# Nanobody variants against a Bacteroidota DinB-like protein

The target is a DinB-like domain-containing protein from Bacteroidota.

Target sequence: MTIAAVITDVSNTLIDTFSTIDTWFEKDGNLRAYRPVHNGWTIDEILEHIGLTNHYLLILIEKAATKAVANIQQADLANELANHTFQHEKLATIGQHQSFTWIRPEHMEPKGINASTEVRQQLKTQVQQCLHTLHRLSGGEGVLYKTTMSVNGLGKLNVYEYIYFLAQHGRRHITQMEKNEMAFHSVIK

Starting nanobody, numbered sequentially along the chain: QVQLQESGGGSVQAGGSLTLSCAASGYTSSDIIIGWFRQAPGKENEGVAAIALSGSSTTYADSVKGRFTISRDNAKDTVYLRMNSLKPEDTAIYYCASSRMFFFVEDAFDYWGQGTQVTVSS

Modelled complex:
């Protein structure tokens, strides 16, 4: 898969995922506020969590992008591109597994206090920032820096793989919101 | 600014236990995460366990779940890694590190200790 094809695939996955997530802001307010049994998150809380997670992922993505650009003068980009890999299957599987290696301090839990319109705008801004970073690295420069992610099976990720990871996290939460919707309709008949 | 000092490393037979300590200072807010990483000879750095200093949330690598416990002393700025049922593959230099992000990814951690050696003999 050429780097241009990788960038296109990451961009399309990002846009499709967050276009789908955006439709959830239009769902009925009673559905969005429904709390599933076992103290699960409401859809509004899931949406807030996506924004919180994207915020911190973007800090990592921008740090990695900066380091990749800093490596341009010292690297043989043509050779790196000839030997690049993209962990498509592993990353797609992570979106379906709950094996992220992170913790949730109190300040990172969704609190349900952010207005739905503010969260919706936050997500749109975050997607545009990801797309801007992909454009900035359109020559494949994002392969010039990798860091180890401690999620089992991922190993080192380049910048494009980090952005794909962000999109896959969003996709996982689409499934969670669909489960909430099914539970809600089961209760109200 | 943030300063981290590990202690408690050493040699132990397989099946044994060790407890590592990380003394942390110089942080201005409890909105930080303290994590343990390890690097075995010829291997990449690997996240082991992490704890949030606010709210007591913890996470573990799959390779150490059920054997290692991360905790903190409420009265001190010290985080502990209790390592039970040690195996030769746990042999590594163990590093304490801090972050204000909740991802257990090496790049998320800005401050690192000097490291402490753990050796597990068969």
């Amino acid at each position: 898969m050429t780097i241009a094809a990788v960038i296109t695939d990451v961009s399309n996955t990002l846009i499709d995922t967050f276009s789908t997530i955006d439709t959830w802001f239009e769902k009925d307010g009673n559905l969005r506020a429904y709390r599933p049994v076992h103290n699960g998150w409401t859809i509004d809380e899931i949406l807030e969590h996506i924004g919180l997670t994207n915020h911190y992922l973007l800090i990592l993505i921008e740090k990695a992008a900066t380091k990749a650009v800093a490596n341009i003068q010292q690297a043989d980009l043509a050779n790196e591109l000839a030997n690049h890999t993209f962990q498509h299957e592993k990353l797609a599987t992570i979106g379906q597994h709950q094996s992220f290696t992170w913790i949730r301090p109190e300040h990172m839990e969704p609190k349900g206090i952010n207005a739905s319109t503010e969260v919706r705008q936050q997500l749109k801004t975050q997607v545009q920032q990801c797309l801007h970073t992909l454009h900035r690295l359109s020559g494949g420069e994002g392969v010039l820096y990798k860091t180890t992610m401690s999620v089992n099976g991922l190993g080192k990720l380049n910048v494009y793989e980090y952005i794909y990871f962000l999109a896959q996290h969003g996709r996982r939460h689409i499934t969670q919101m669909e489960k909430n919707e099914m539970a809600f309709h089961s209760v109200i008949k | 600014q943030v300063q981290l000092q590990e202690s408690g490393g050493g040699s132990v037979q397989a099946g044994g236990s060790l407890t590592l300590s990380c003394a942390a200072s110089g942080y201005t807010s409890s909105d930080i995460i303290i994590g343990w990483f390890r690097q075995a000879p010829g291997k990449e750095n690997e996240g082991v366990a992490a704890i949030a200093l606010s709210g007591s949330s913890t996470t573990y690598a799959d390779s150490v779940k059920g054997r290692f416990t991360i905790s903190r002393d409420n009265a001190k700025d010290t985080v502990y890694l209790r390592m039970n049922s040690l195996k030769p593959e746990d042999t590594a230099i163990y590093y304490c590190a801090s972050s204000r992000m909740f991802f257990f990814v090496e790049d998320a951690f800005d401050y690192w200790g000097q490291g402490t050696q753990v050796t597990v003999s068969s």

All structures and binding outcomes here come from a structure prediction model, and none has been measured experimentally.

## CDR3 and its partners in CDR1 and CDR2

The edit V to I at position 105, in CDR3, is predicted to stabilize the complex. V105 touches only target M149, whereas I105 also reaches L60 and Y162, so the extra methyl group probably fills more of a hydrophobic patch. Elsewhere, the binder's R100 gains a backbone hydrogen bond to target H107, and its F103 loses contact with L60. This variant becomes the parent sequence, on which further edits are made.

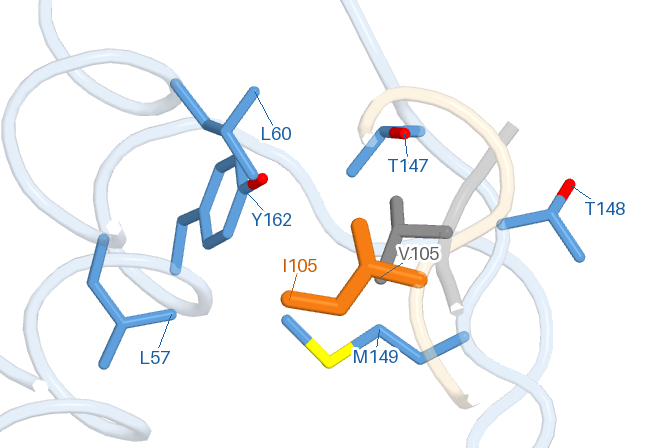
V to I at position 105 near target L60, M149 and Y162, with the old side chain gray, the new one orange and target residues blue. The close-ups each come from a single predicted structure, whose polar contacts are dashed; the text follows the consensus of the predictions, so the two can differ.

A variant combining T to Q at position 59 (CDR2) with F to P at position 102 (CDR3) comes out ahead in the prediction. Q59 keeps threonine's contact with target I103 and moves its hydrogen bond from the backbone of T101 to that of I103. P102 retains target Y56 and M108 and trades T53 for P105, and its ring may stiffen CDR3. This comparison cannot apportion the gain, and both edits are carried forward.

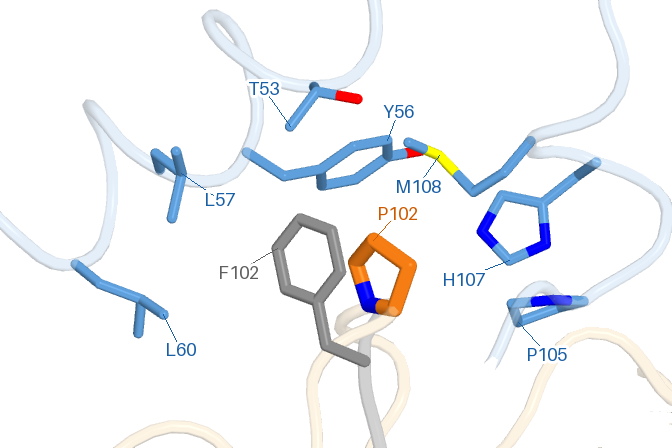
F to P at position 102, among target T53, Y56, P105 and M108.

Pairing D to N at position 31 (CDR1) with I to E at position 105 makes the nanobody far less likely to bind, by the model. D31 rests against target H107, but N31 has no stable partner. E105 hydrogen-bonds to target T147 and stays beside M149, but loses Y162. A carboxylate on a hydrophobic patch is plausibly costly, although either edit could be responsible. Neither is kept.

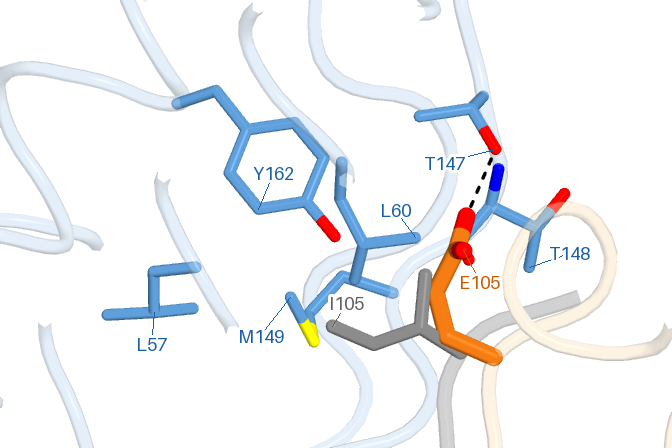
I to E at position 105, near target T147, T148, M149 and Y162.

## CDR2 and target residues 101 to 106

Changing A to V at position 52 leaves the prediction about level. Both side chains touch target I103 and P105. Around them, the binder's D31 gains contact with P105 and a hydrogen bond to the backbone of target E106, while nearing that residue's like charge, and the binder's S54 loses its hold on E106. These shifts may cancel, and the parent sequence keeps alanine.

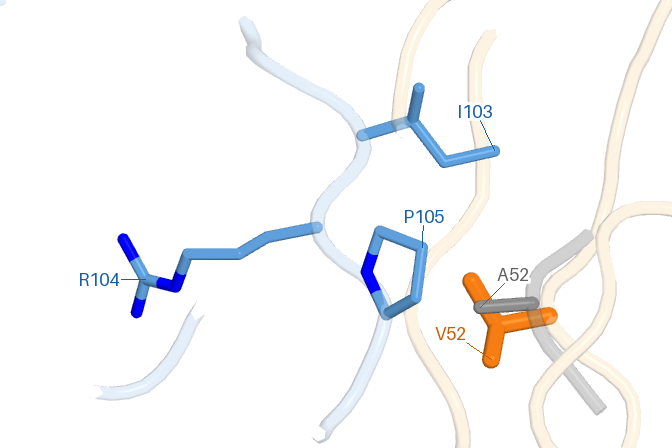
A to V at position 52, beside target I103 and P105.

Q to N at position 59 is predicted to be harmful and is discarded. The shorter amide hydrogen-bonds to the backbone of target T101, but gives up both the bond and the packing that glutamine has with I103.

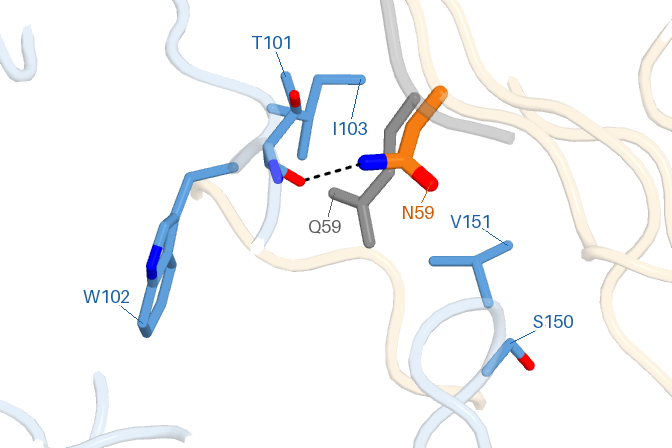
Q to N at position 59, near target T101 and I103.

The reversal, Q to T at position 59, also comes out behind in the prediction. T59 touches target I103 without bonding to its backbone. Taken with the asparagine result, this suggests that glutamine's length lets it pack and hydrogen-bond at once. Q59 stays.

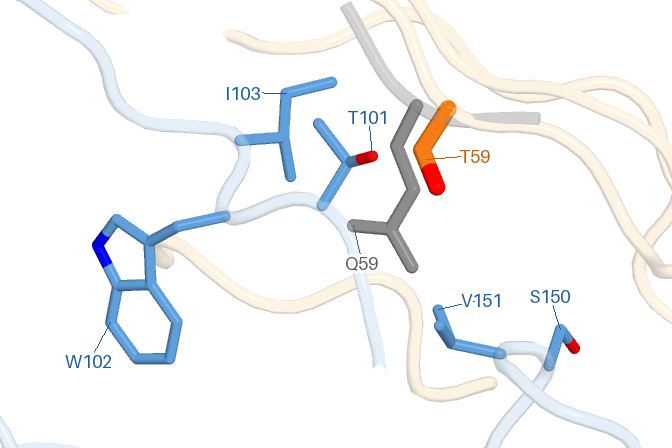
Q to T at position 59, near target T101 and I103.

S to G at position 54 is predicted to be harmless, but brings no gain and is not adopted. S54 lies against target E106 and hydrogen-bonds to its backbone. Glycine bonds to the same backbone through its own, which may make the side chain dispensable.

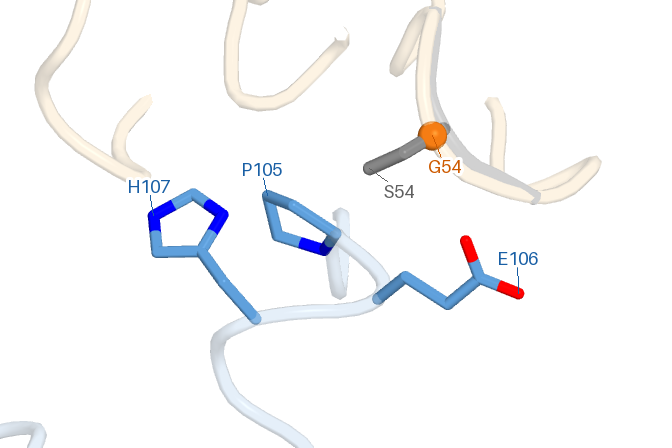
S to G at position 54, next to target E106.

With S to E at position 54, the nanobody is about as likely to bind as before, by the model. E54 still touches target E106, but loses the hydrogen bond and brings two negative charges together. The tolerance suggests that this position contributes little, and serine remains.

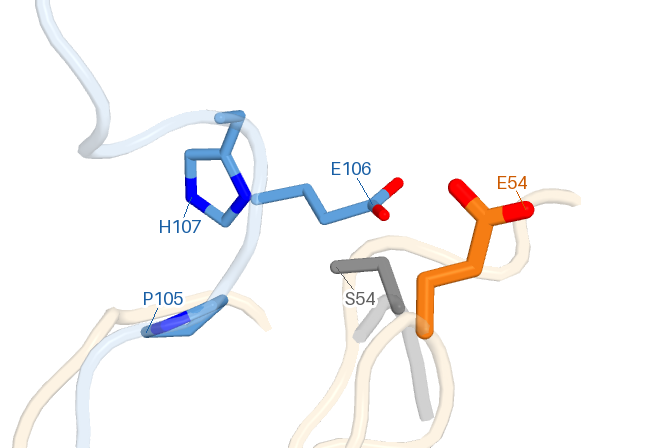
S to E at position 54, next to target E106.

## CDR3 and CDR2 around the target's two loops

F to L at position 104, in CDR3, is predicted to be helpful. F104 lies against target S150 and shares a backbone hydrogen bond with it, whereas L104 only grazes T148, S150 and V151. These local contacts do not explain the gain. The smaller side chain may let the framework settle differently, since the binder's A61 now meets S150 and its E44 hydrogen-bonds to T148. The hydrogen bond from binder Q59 also shifts from target I103 to T101. L104 joins the parent sequence.

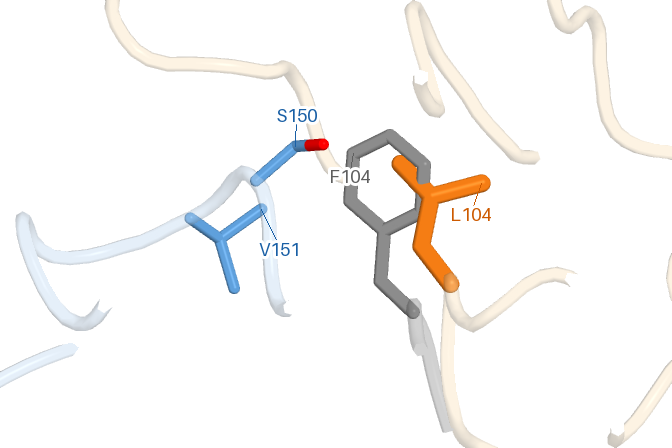
F to L at position 104, beside target S150 and V151.

Together, S to W at position 57 (CDR2) and P to Y at position 102 are predicted to destabilize the complex severely. In the parent sequence, S57 touches target R104 and bonds to its backbone, while P102 sits among Y56, P105 and M108. The model cannot place the variant reliably, so its contacts are unknown. Crowding is possible, but the starting design accommodates phenylalanine at 102, so an aromatic ring there is not a sufficient explanation. Both edits are dropped.

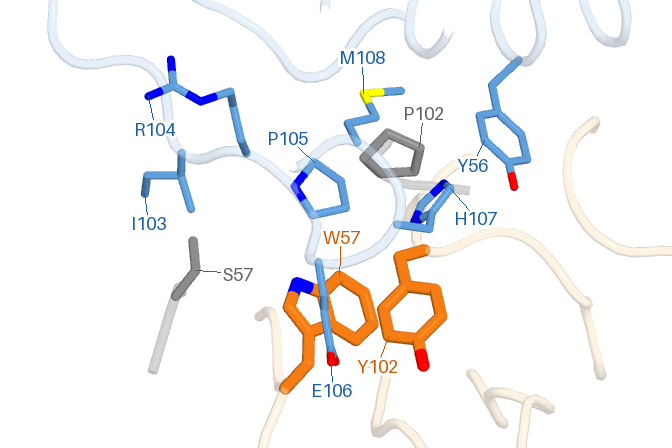
S to W at position 57 and P to Y at position 102, with target Y56, R104, P105 and M108.

A to V at position 52, now made with L104 present, comes out ahead in the prediction. In this background alanine touches only target P105, and valine restores contact with I103. The binder's D31 and S54 shift as they did before. Valine probably helps here because it fills a gap that the earlier parent sequence lacked, and it is carried forward.

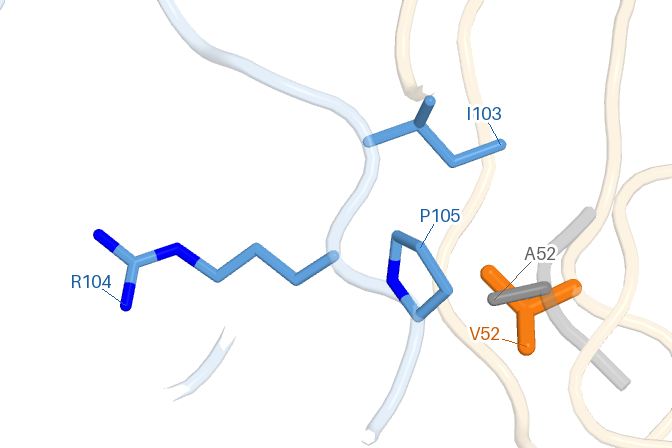
A to V at position 52 in the L104 background, with target I103 and P105.

The edit E to R at position 106 of the binder's CDR3 is predicted to be neutral. The glutamate has no persistent target contact, and arginine only brings a positive charge near target K67. The side chain probably lies at the rim, where water can screen that repulsion. The edit is not retained.

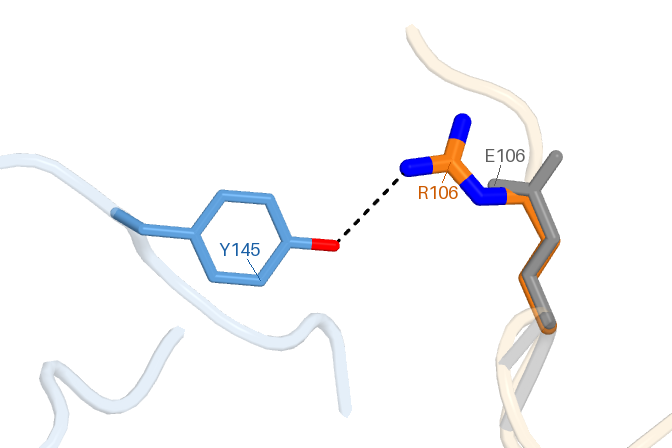
E to R at binder position 106, near target Y145.

Combining D to T at position 31 with L to K at position 104 leaves the nanobody much less likely to bind, by the model. D31 in the parent sequence lies along target P105, E106 and H107, hydrogen-bonding to the backbones of the last two and to the histidine side chain. L104 skims target T148 and V151. No dependable arrangement emerges for the variant, so lost bonds at 31 and a new charge at 104 are both possible causes. The parent sequence is unchanged.

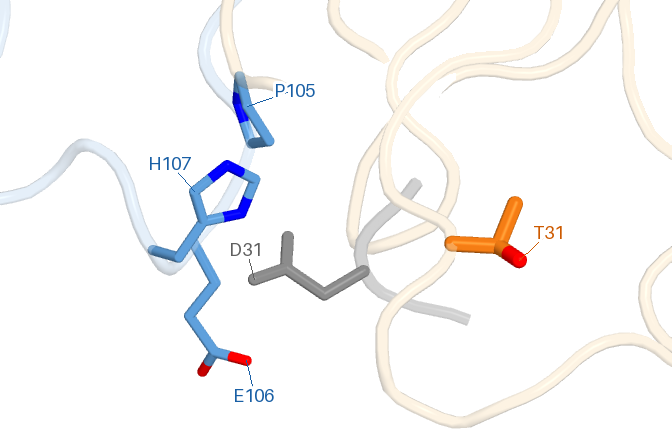
D to T at position 31, with the variant laid onto the earlier design's pose beside target P105, E106 and H107.

On its own, L to N at position 104 is predicted to be very harmful and is set aside. N104 contacts target V151 more fully than leucine does, yet the binder's A61 and D62 let go of S150, and its S57 loses the bond to R104. Since leucine also outperforms phenylalanine, a mid-sized nonpolar residue may be what best seats this part of the binder.

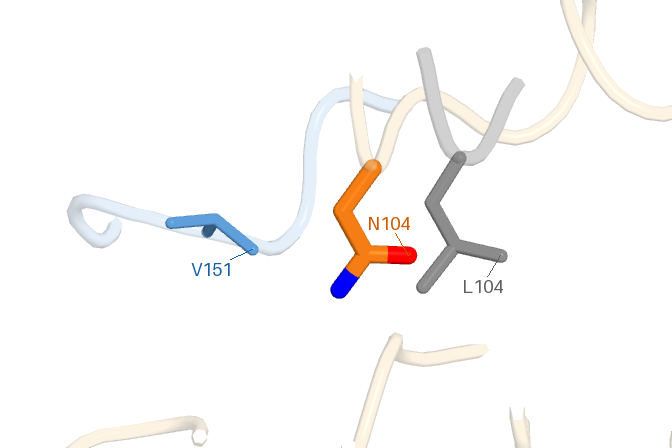
L to N at position 104, beside target V151.

## Hydrogen bonds and salt bridges of CDR2 and CDR3

G to N at position 55, in CDR2, comes out even in the prediction. Glycine has no lasting target contact, while N55 hydrogen-bonds to the backbone of target R104, and the binder's S54 gains a bond to target E106. Such bonds may merely replace bonds to water. G55 is kept.

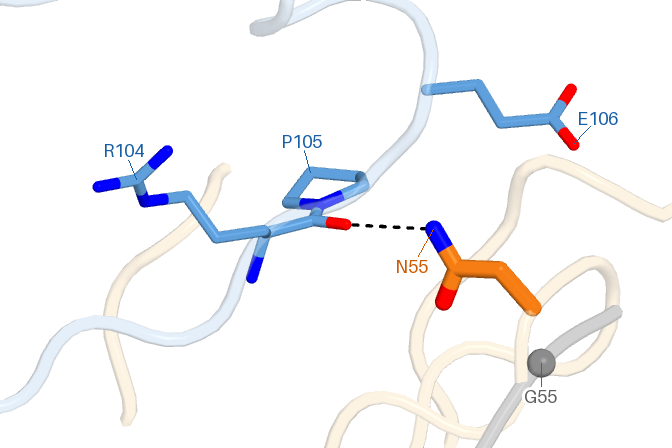
G to N at position 55, near target R104, P105 and E106.

A variant with V to Y at position 52 and I to M at position 105 is predicted to destabilize the complex. Y52 keeps target I103 and P105 and adds a hydrogen bond to the E106 backbone. M105 stays on target M149 and exchanges T147 for Y162. However, the binder's S57 and D62 lose their bonds to the backbones of R104 and S150, respectively. One or both larger side chains may displace the binder, and neither is adopted.

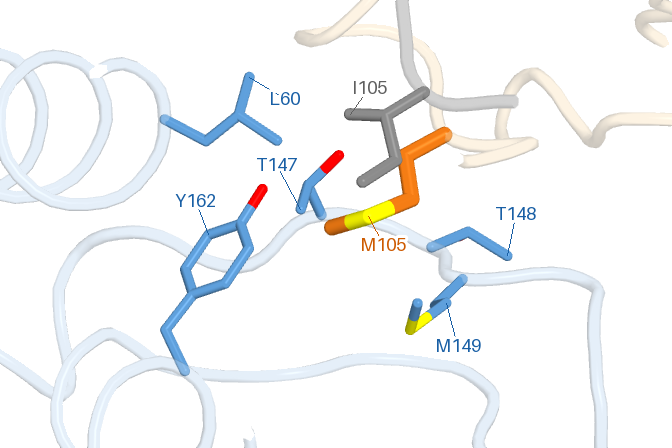
I to M at position 105, near target T147, M149 and Y162.

I to N at position 51 (CDR2) together with D to T at position 107 (CDR3) falls behind in the prediction. Either residue at 51 only brushes target I103. T107 preserves the backbone hydrogen bond to target K63, but lacks aspartate's salt bridge to K67 and its hydrogen bond to Y145. That loss is a likely cause, although a polar residue at 51 could also disturb the nanobody's fold. Both edits are left out.

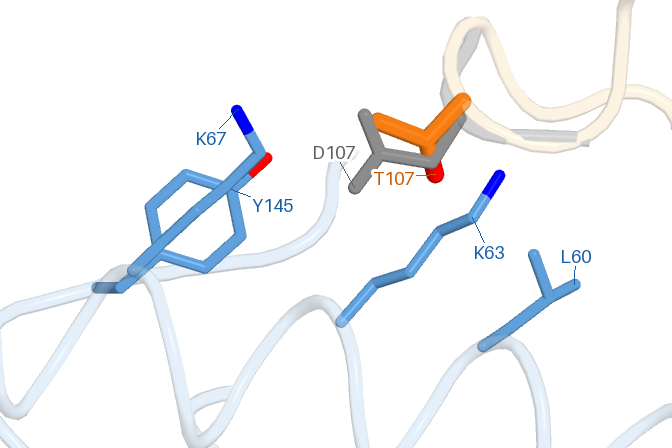
D to T at position 107, near target K63, K67 and Y145.

## What the predictions favor

The best design carries A to V at position 52, T to Q at 59, F to P at 102, F to L at 104 and I in place of V at 105. By the model, it is far more likely to bind than the starting nanobody, and its interface is predicted with confidence.

Final sequence: QVQLQESGGGSVQAGGSLTLSCAASGYTSSDIIIGWFRQAPGKENEGVAAIVLSGSSTQYADSVKGRFTISRDNAKDTVYLRMNSLKPEDTAIYYCASSRMPFLIEDAFDYWGQGTQVTVSS

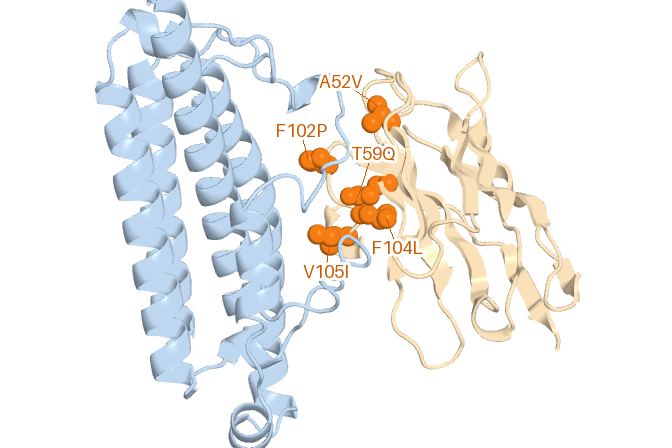
The whole final complex, with the target pale blue, the binder pale orange and side chains that differ from the start as orange spheres.

The predictions favor a nonpolar CDR3 center. The binder's M101, P102 and F103 cover the helical surface around target Y56, L57, I59 and L60, although 101 and 103 are never varied. Isoleucine suits binder position 105, beside target M149, and leucine suits 104 despite little direct contact. Valine at binder position 52 covers target I103 and P105, with a benefit seen only once L104 is present.

Polar contacts surround this center. Glutamine is favored over shorter side chains at binder position 59. The best design also retains D31 against target H107, S57 against the R104 backbone and D107 against K67 and Y145, though each is edited only alongside another position. In the framework, D62 lies along the target's S150 to G153 loop and E44 pairs with K156. Binder positions 54, 55 and 106 tolerate the substitutions tried, without predicted gain.

The clearest things to avoid are asparagine at binder position 104 and a shorter side chain at 59. The paired edits also caution, less definitely, against charge at 104 or 105, bulky aromatics at 52 or 57, and loss of the aspartates at 31 and 107.